# Substitutions in a nanobody designed against a DUF2917 family protein

The target was a DUF2917 family protein from Betaproteobacteria.

Target sequence: MSTCREMTLRDGEILSLSHARGREITVLAGRLWITEEASNDDVWLEAGQHANLSGDGLAVIESVGASCVEIH

Starting nanobody: QVQLVESGGGLAQAGGSLRLSCAASGRISSTYLMAWFRQPPGKEREFVAAGSLSGDRTYYADSVKGRFTISRDNAKNTVYLQMNSLKPEDTAVYYCAAAEFAIVSRPEYYDYWGQGTQVTVSS

Predicted complex (target, then binder):
Amino acid sequence: MSTCREMTLRDGEILSLSHARGREITVLAGRLWITEEASNDDVWLEAGQHANLSGDGLAVIESVGASCVEIH
Amino acid sequence: QVQLVESGGGLAQAGGSLRLSCAASGRISSTYLMAWFRQPPGKEREFVAAGSLSGDRTYYADSVKGRFTISRDNAKNTVYLQMNSLKPEDTAVYYCAAAEFAIVSRPEYYDYWGQGTQVTVSS
């Protein structure tokens, strides 16, 4: 965490993205729970994993524990 | 460019209610995250509540859960904060903010800010 240069989330912090389609979320450290508006599917990401976002609404990314996140 | 204008602040008694409005204009999408922050006297700006104009997800600081409700009117691009059971600790300048990309509770991620509206709650 101390070497994270992208985006550091504390436990329970929420990252919100409008216009999420085409974005990629990569977890460099920690764990994320991702949901998109108008979707019933939840996505859990752990360190080293990524997900591509596909919705036109708001994407909500919750940190479980401290995490380091890259968004492309 | 987005412009935000708050209204509805004023003086209230403890236990009372106020309703704040934030009217948004310019090139704003209904998927923007809209948030309320407040700055109590002598303290840093702190998160109060957030939601999108189009979405049904809302977020609240623990200190206001159950007392404050964020709502919206998409036809007017307006977000509201209904403040019930007011306490003297709620005294602050309340700011409306908007972002396409934000850590919800952190003010430095919000691109657009209103001028603020004073809320004063007396005992």

All structures and outcomes were predicted by computation, and none was measured in the laboratory.

## S29D+Y32W+S105T

S29D+Y32W+S105T gave a better predicted binder than the starting design. In CDR1, S29 had only grazed target H19, whereas D29 packed against it and formed a hydrogen bond, a natural pairing of carboxylate and histidine. Binder T31 also gained a hydrogen bond to target S18. Binder positions 32 and 105 stayed in marginal contact with target S18 and E13, respectively, so the new bonds offered the likeliest explanation. This variant became the template, the design on which further substitutions were made.

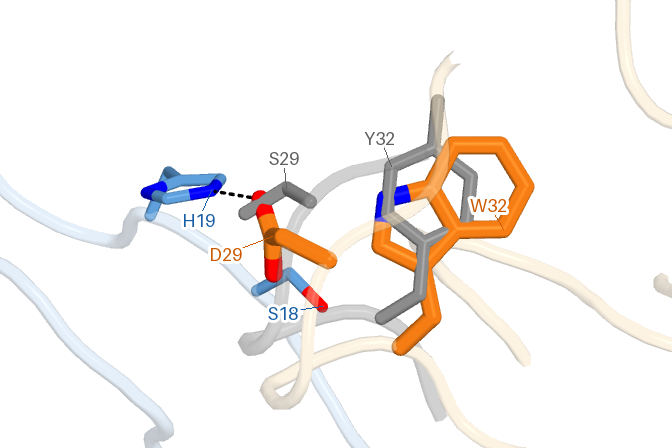
S29D and Y32W beside target S18 and H19, with old side chains in gray, new ones in orange and target residues in blue. Only one of the repeated predictions is pictured each time, with dashes for its possible hydrogen bonds; the text follows the consensus of the predictions, so the two can differ.

## D29P+T31F+L33D

The CDR1 variant D29P+T31F+L33D was a far poorer predicted binder than the template. P29 let go of target H19, and F31 rested against that histidine, giving up threonine's hydrogen bonds to target S18. D33 bonded to target S16 and S18, but apparently could not compensate.

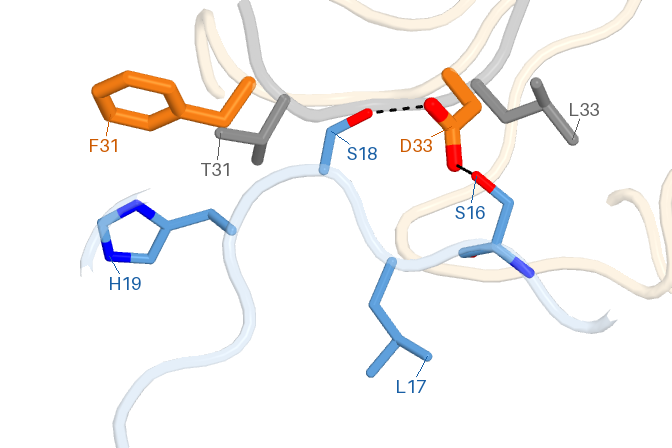
T31F and L33D near target S16, S18 and H19, with the old binder laid onto the new pose.

## F101D+I103W+Y109F

With F101D+I103W+Y109F in CDR3, predicted binding was much poorer, and the complex could not be modelled reliably. In the template, F101 had lain against target M7, L15, L17 and I71, I103 against target M7, L9 and E13, and Y109 against target M7. Burying a charge or adding bulk on this largely hydrophobic patch could each have been costly.

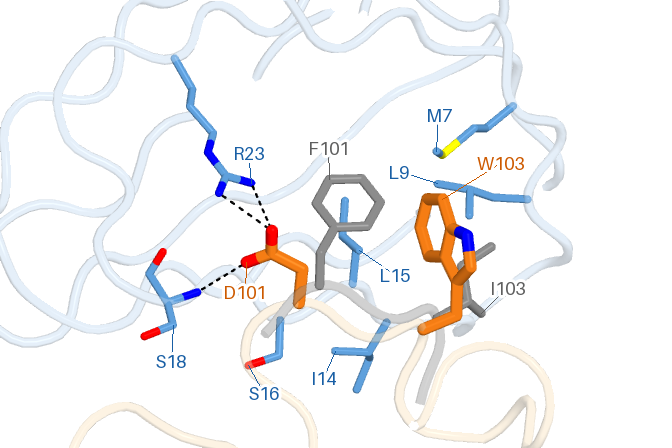
I103W and F101D with target M7, L9, L15 and their neighbors.

## L33W+I103R

L33W+I103R produced a far poorer predicted binder with no dependable placement on the target. L33 in CDR1 had packed against target S16, and I103 in CDR3 against the hydrophobic patch. Both replacements were larger and may have crowded the interface, even though target E13 offered arginine an opposite charge.

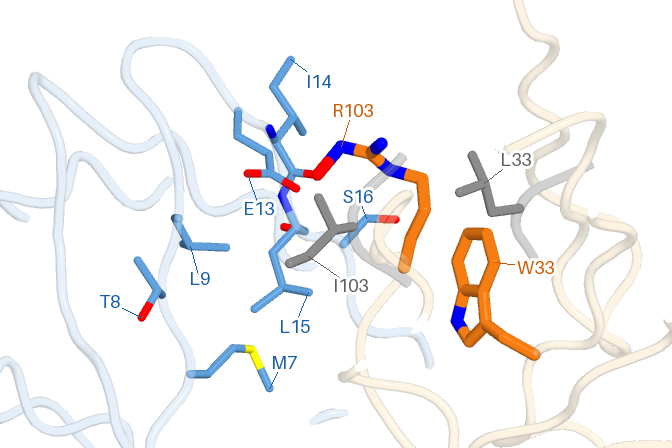
I103R and L33W with target residues including M7, L9, E13 and S16.

## A102H+R106Y

Predicted binding fell sharply with A102H+R106Y, and the binding mode became uncertain. In CDR3, A102 had shared a backbone hydrogen bond with target S16, while R106 had bonded to the backbone of target T8 and formed a salt bridge with target E13. Tyrosine could not supply that charge, and histidine may have been too large so close to the target's strand.

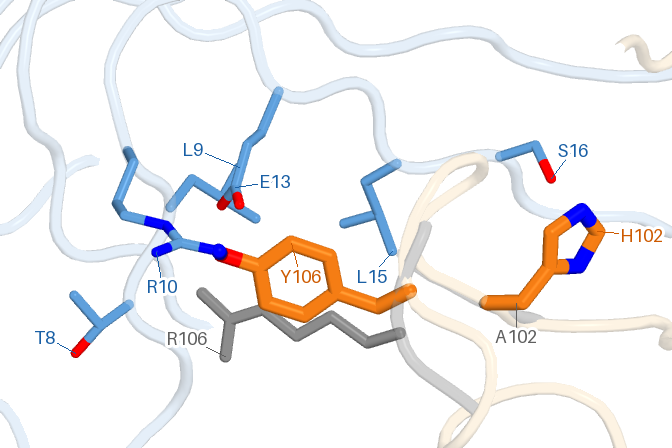
R106Y and A102H near target T8, R10, E13 and S16.

## A102S+I103P

A102S+I103P made the nanobody a much poorer predicted binder. The local CDR3 contacts did not explain this: S102 kept the backbone bond to target S16, and P103 kept isoleucine's partners and added target L15. Farther away, binder T31 lost its hydrogen bonds to target S18, suggesting a shift in how the nanobody sat.

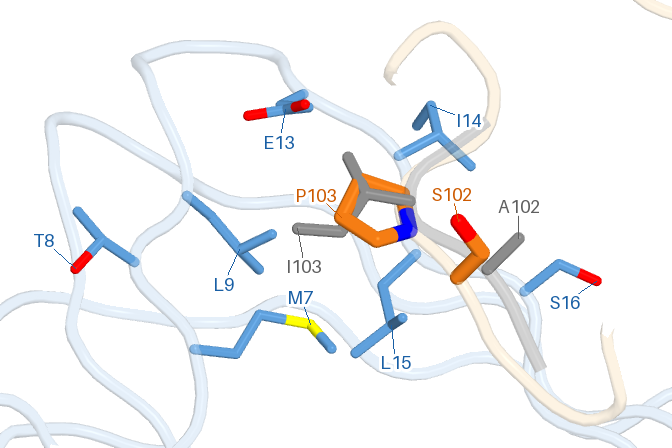
I103P and A102S beside target M7, L9, E13, L15 and S16.

## R57V+Y59M+I103H

A far poorer predicted binder resulted from R57V+Y59M+I103H. In CDR2, R57 had rested on target V60 and Y59 on target I14, while in CDR3 histidine brought polarity to a position facing target M7 and L9. Without a trustworthy model of the complex, the cause remained open.

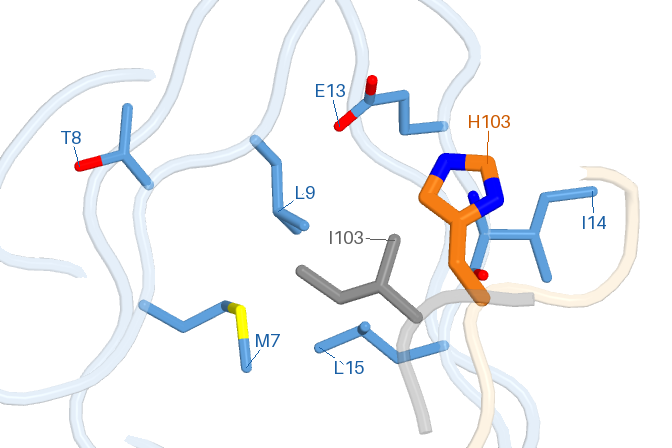
I103H with target M7, L9, E13 and adjacent residues.

## W32Y+I103P+R106K

W32Y+I103P+R106K was predicted to bind far more poorly, and no convincing complex emerged. Position 32 in CDR1, which had only brushed target S18, reverted to its starting residue. Suspicion therefore fell on CDR3, where proline could have constrained the backbone and lysine offered fewer hydrogen bond donors than arginine near target T8 and E13.

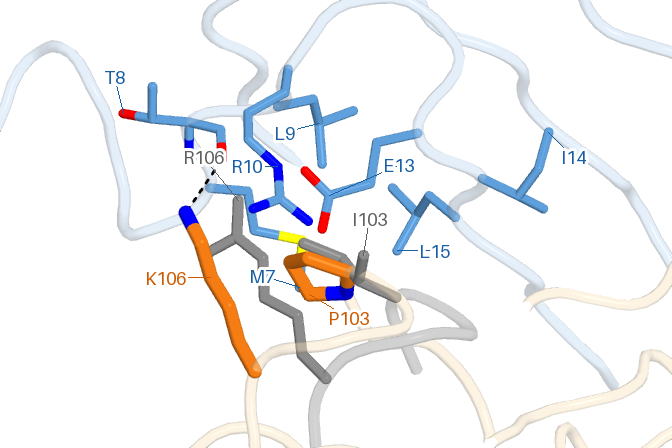
I103P and R106K near target M7, T8, L9 and E13.

## Y59T+F101L+T105V

Y59T+F101L+T105V yielded a poorer predicted binder. The short T59 in CDR2 no longer reached target I14, and L101 in CDR3 held target L15, L17 and I71 but lost M7. V105, like threonine, hardly met target E13. Reduced packing after removal of the aromatic rings was a plausible cause, although binder T31 also lost a hydrogen bond to target S18.

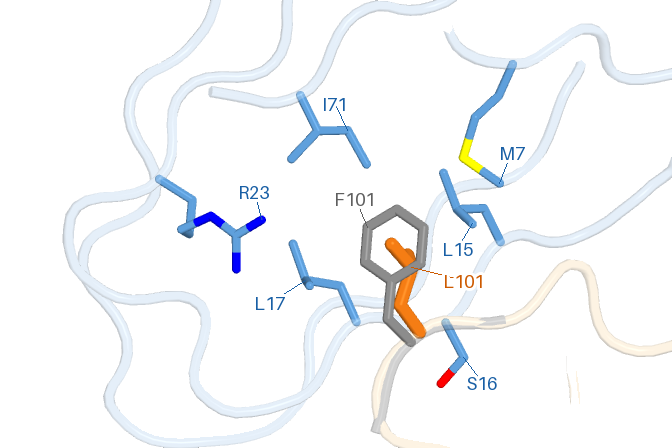
F101L among target M7, L15, L17 and I71.

## T31I+R57E

After T31I+R57E, the nanobody was a much poorer predicted binder and could not be placed with confidence. Isoleucine lacked the hydroxyl that suited CDR1 residue T31 to target S18. Glutamate reversed the charge of a CDR2 residue lying on target V60, and may have been repelled by target E37 nearby.

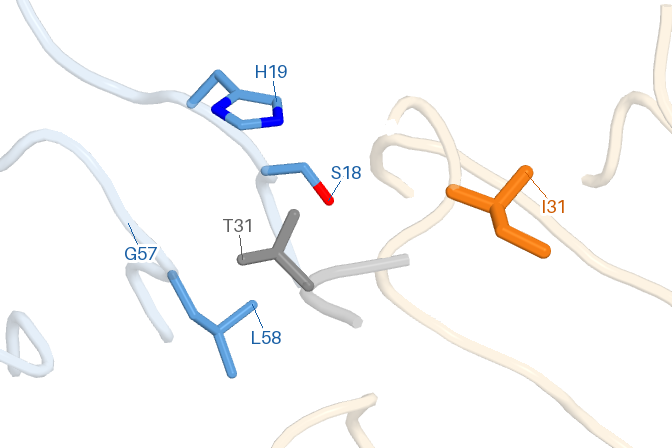
T31I near target S18, H19, G57 and L58, with the variant laid onto the earlier design's pose.

## W32E+L33D+Y59W

The variant W32E+L33D+Y59W was a far poorer predicted binder, despite new contacts. In CDR1, E32 hydrogen bonded to target H19 and D33 to target S16, while W59 in CDR2 spanned target I14 and V60. However, binder D29 and T31 lost their hydrogen bonds to target H19 and S18, and binder D56 approached the like charge of target E37. The added acids seemed to displace a more favorable arrangement.

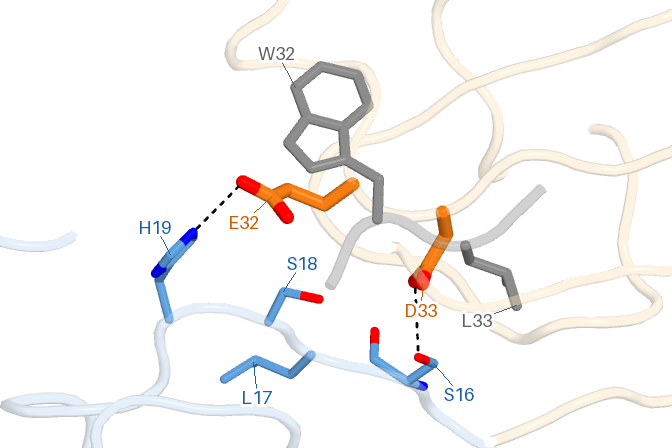
L33D and W32E beside target S16, L17, S18 and H19.

## G55S+R106K

G55S+R106K left the nanobody a poorer predicted binder. In CDR2, S55 gained a hydrogen bond to target E37, where glycine had made no lasting contact. In CDR3, K106 kept the salt bridge with target E13 and avoided the like charge of target R10, but lost the bond to the backbone of target T8. That loss may have outweighed the gains.

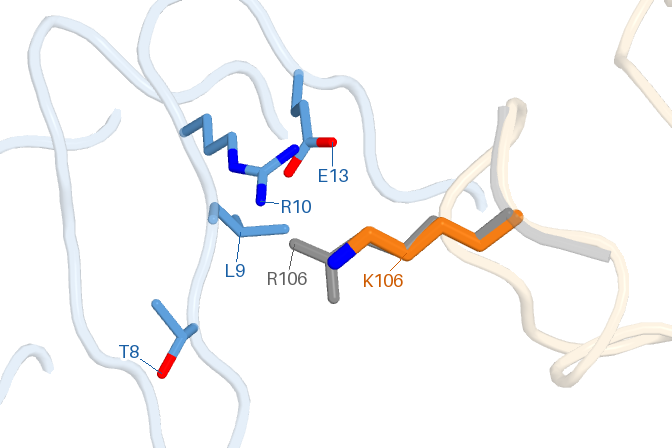
R106K with target T8, L9, R10 and E13.

## R57Y+Y109R

Predicted binding was essentially unchanged by R57Y+Y109R, and the template was retained. Y57 in CDR2 reached target L58 as well as V60, and R109 in CDR3 still lay against target M7. Binder S52 and S54 gained hydrogen bonds to target E37, but binder D56 drew near that acid and CDR1 lost some contacts. These effects appeared to cancel.

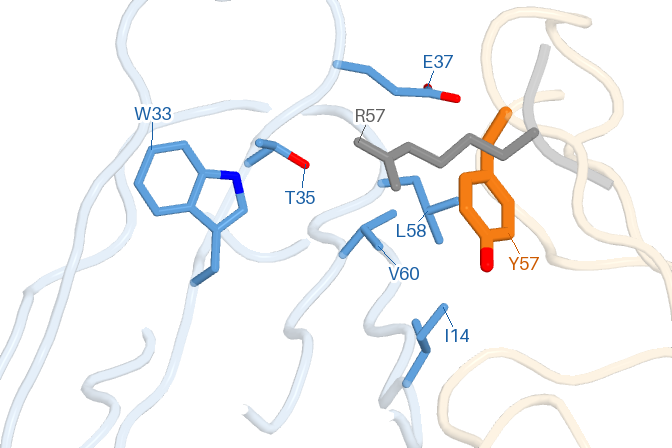
R57Y near target T35, E37, L58 and V60.

## S52T+D56S

S52T+D56S in CDR2 gave a far better predicted binder, which became the new template. With its extra methyl group, T52 packed against target L58, which serine had only skimmed. D56 had lacked a stable partner, whereas S56 hydrogen bonded to target E37, and binder R57 now formed a salt bridge with the same glutamate. Removing a negative charge probably eased the approach to that acid, though neither substitution was tested alone.

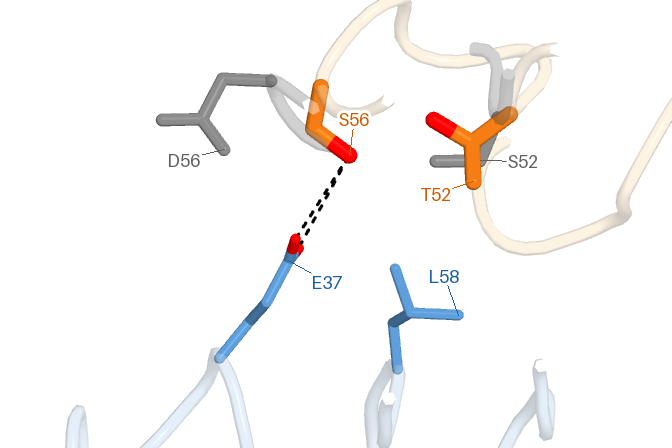
S52T and D56S beside target E37 and L58.

## Y59A+E100I

Against the new template, Y59A+E100I was a much poorer predicted binder. A59 in CDR2 lost touch with target I14. In CDR3, I100 kept its backbone pairing with target S18 but lost a further hydrogen bond to it. Binder S56 and R57 also lost their polar links to target E37, suggesting that CDR2 had loosened.

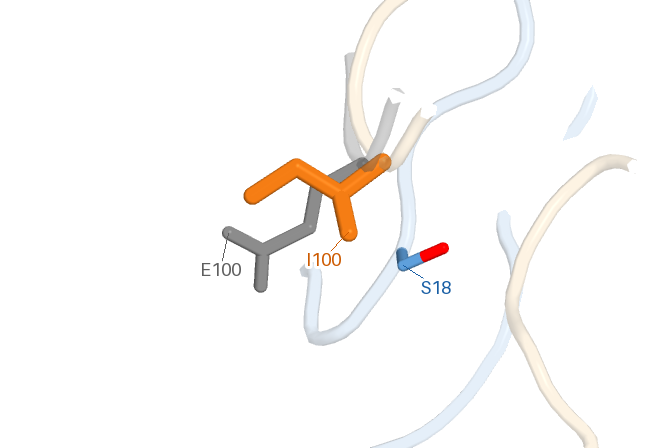
E100I next to target S18.

## L33P+S56A+I103L

L33P+S56A+I103L led to far poorer predicted binding, with no reliable model of the complex. Alanine removed the CDR2 hydroxyl facing target E37, and leucine changed the side-chain branching that CDR3 presented to target M7 and L9. L33 in CDR1 had scarcely contacted target S16, but proline there might have distorted the backbone.

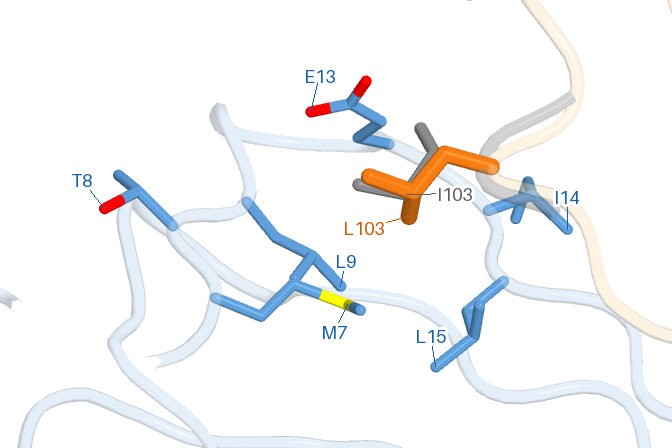
I103L with target M7, L9, E13 and surrounding residues.

## The final design

The best design carried S29D+Y32W+S52T+D56S+S105T. It was a far better predicted binder than the starting nanobody, and its interface was modelled with confidence.

Final sequence: QVQLVESGGGLAQAGGSLRLSCAASGRIDSTWLMAWFRQPPGKEREFVAAGTLSGSRTYYADSVKGRFTISRDNAKNTVYLQMNSLKPEDTAVYYCAAAEFAIVTRPEYYDYWGQGTQVTVSS

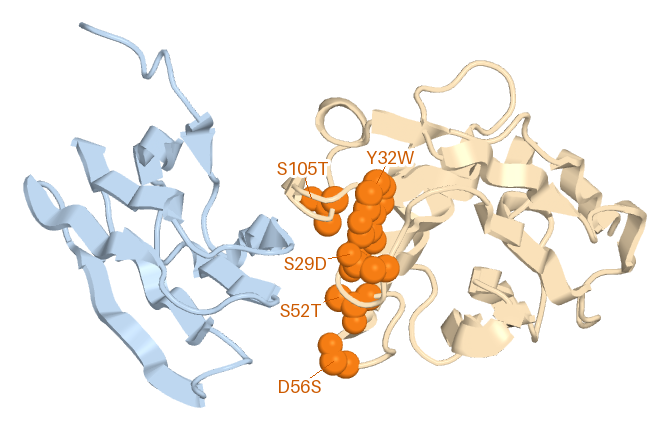
The whole final complex, with the target in pale blue, the binder in pale orange and side chains that differ from the start as orange spheres.

## What the predictions favored

The predictions favored a CDR3 that paired with a target strand, the backbones of binder E100, A102 and V104 bonding to target S18, S16 and I14. An aromatic F101 and a branched, nonpolar I103 covered the patch around target M7, while R106 engaged target T8 and E13. Every variant that replaced binder I103 fared far worse, although each carried other substitutions too.

In CDR1, the preferred residues were small and polar, with D29 facing target H19 and T31 facing target S18. In CDR2, they were T52 against target L58, an aromatic Y59 against target I14, and a neutral hydroxyl at 56 beside a positive R57 for target E37.

Because substitutions always came in groups, the warnings were tentative. The predictions argued against an acid at binder position 33 or 56, smaller side chains at 59 and 101, replacement of I103 or R106, and new CDR1 contacts gained at the expense of the existing hydrogen bonds to target S18 and H19.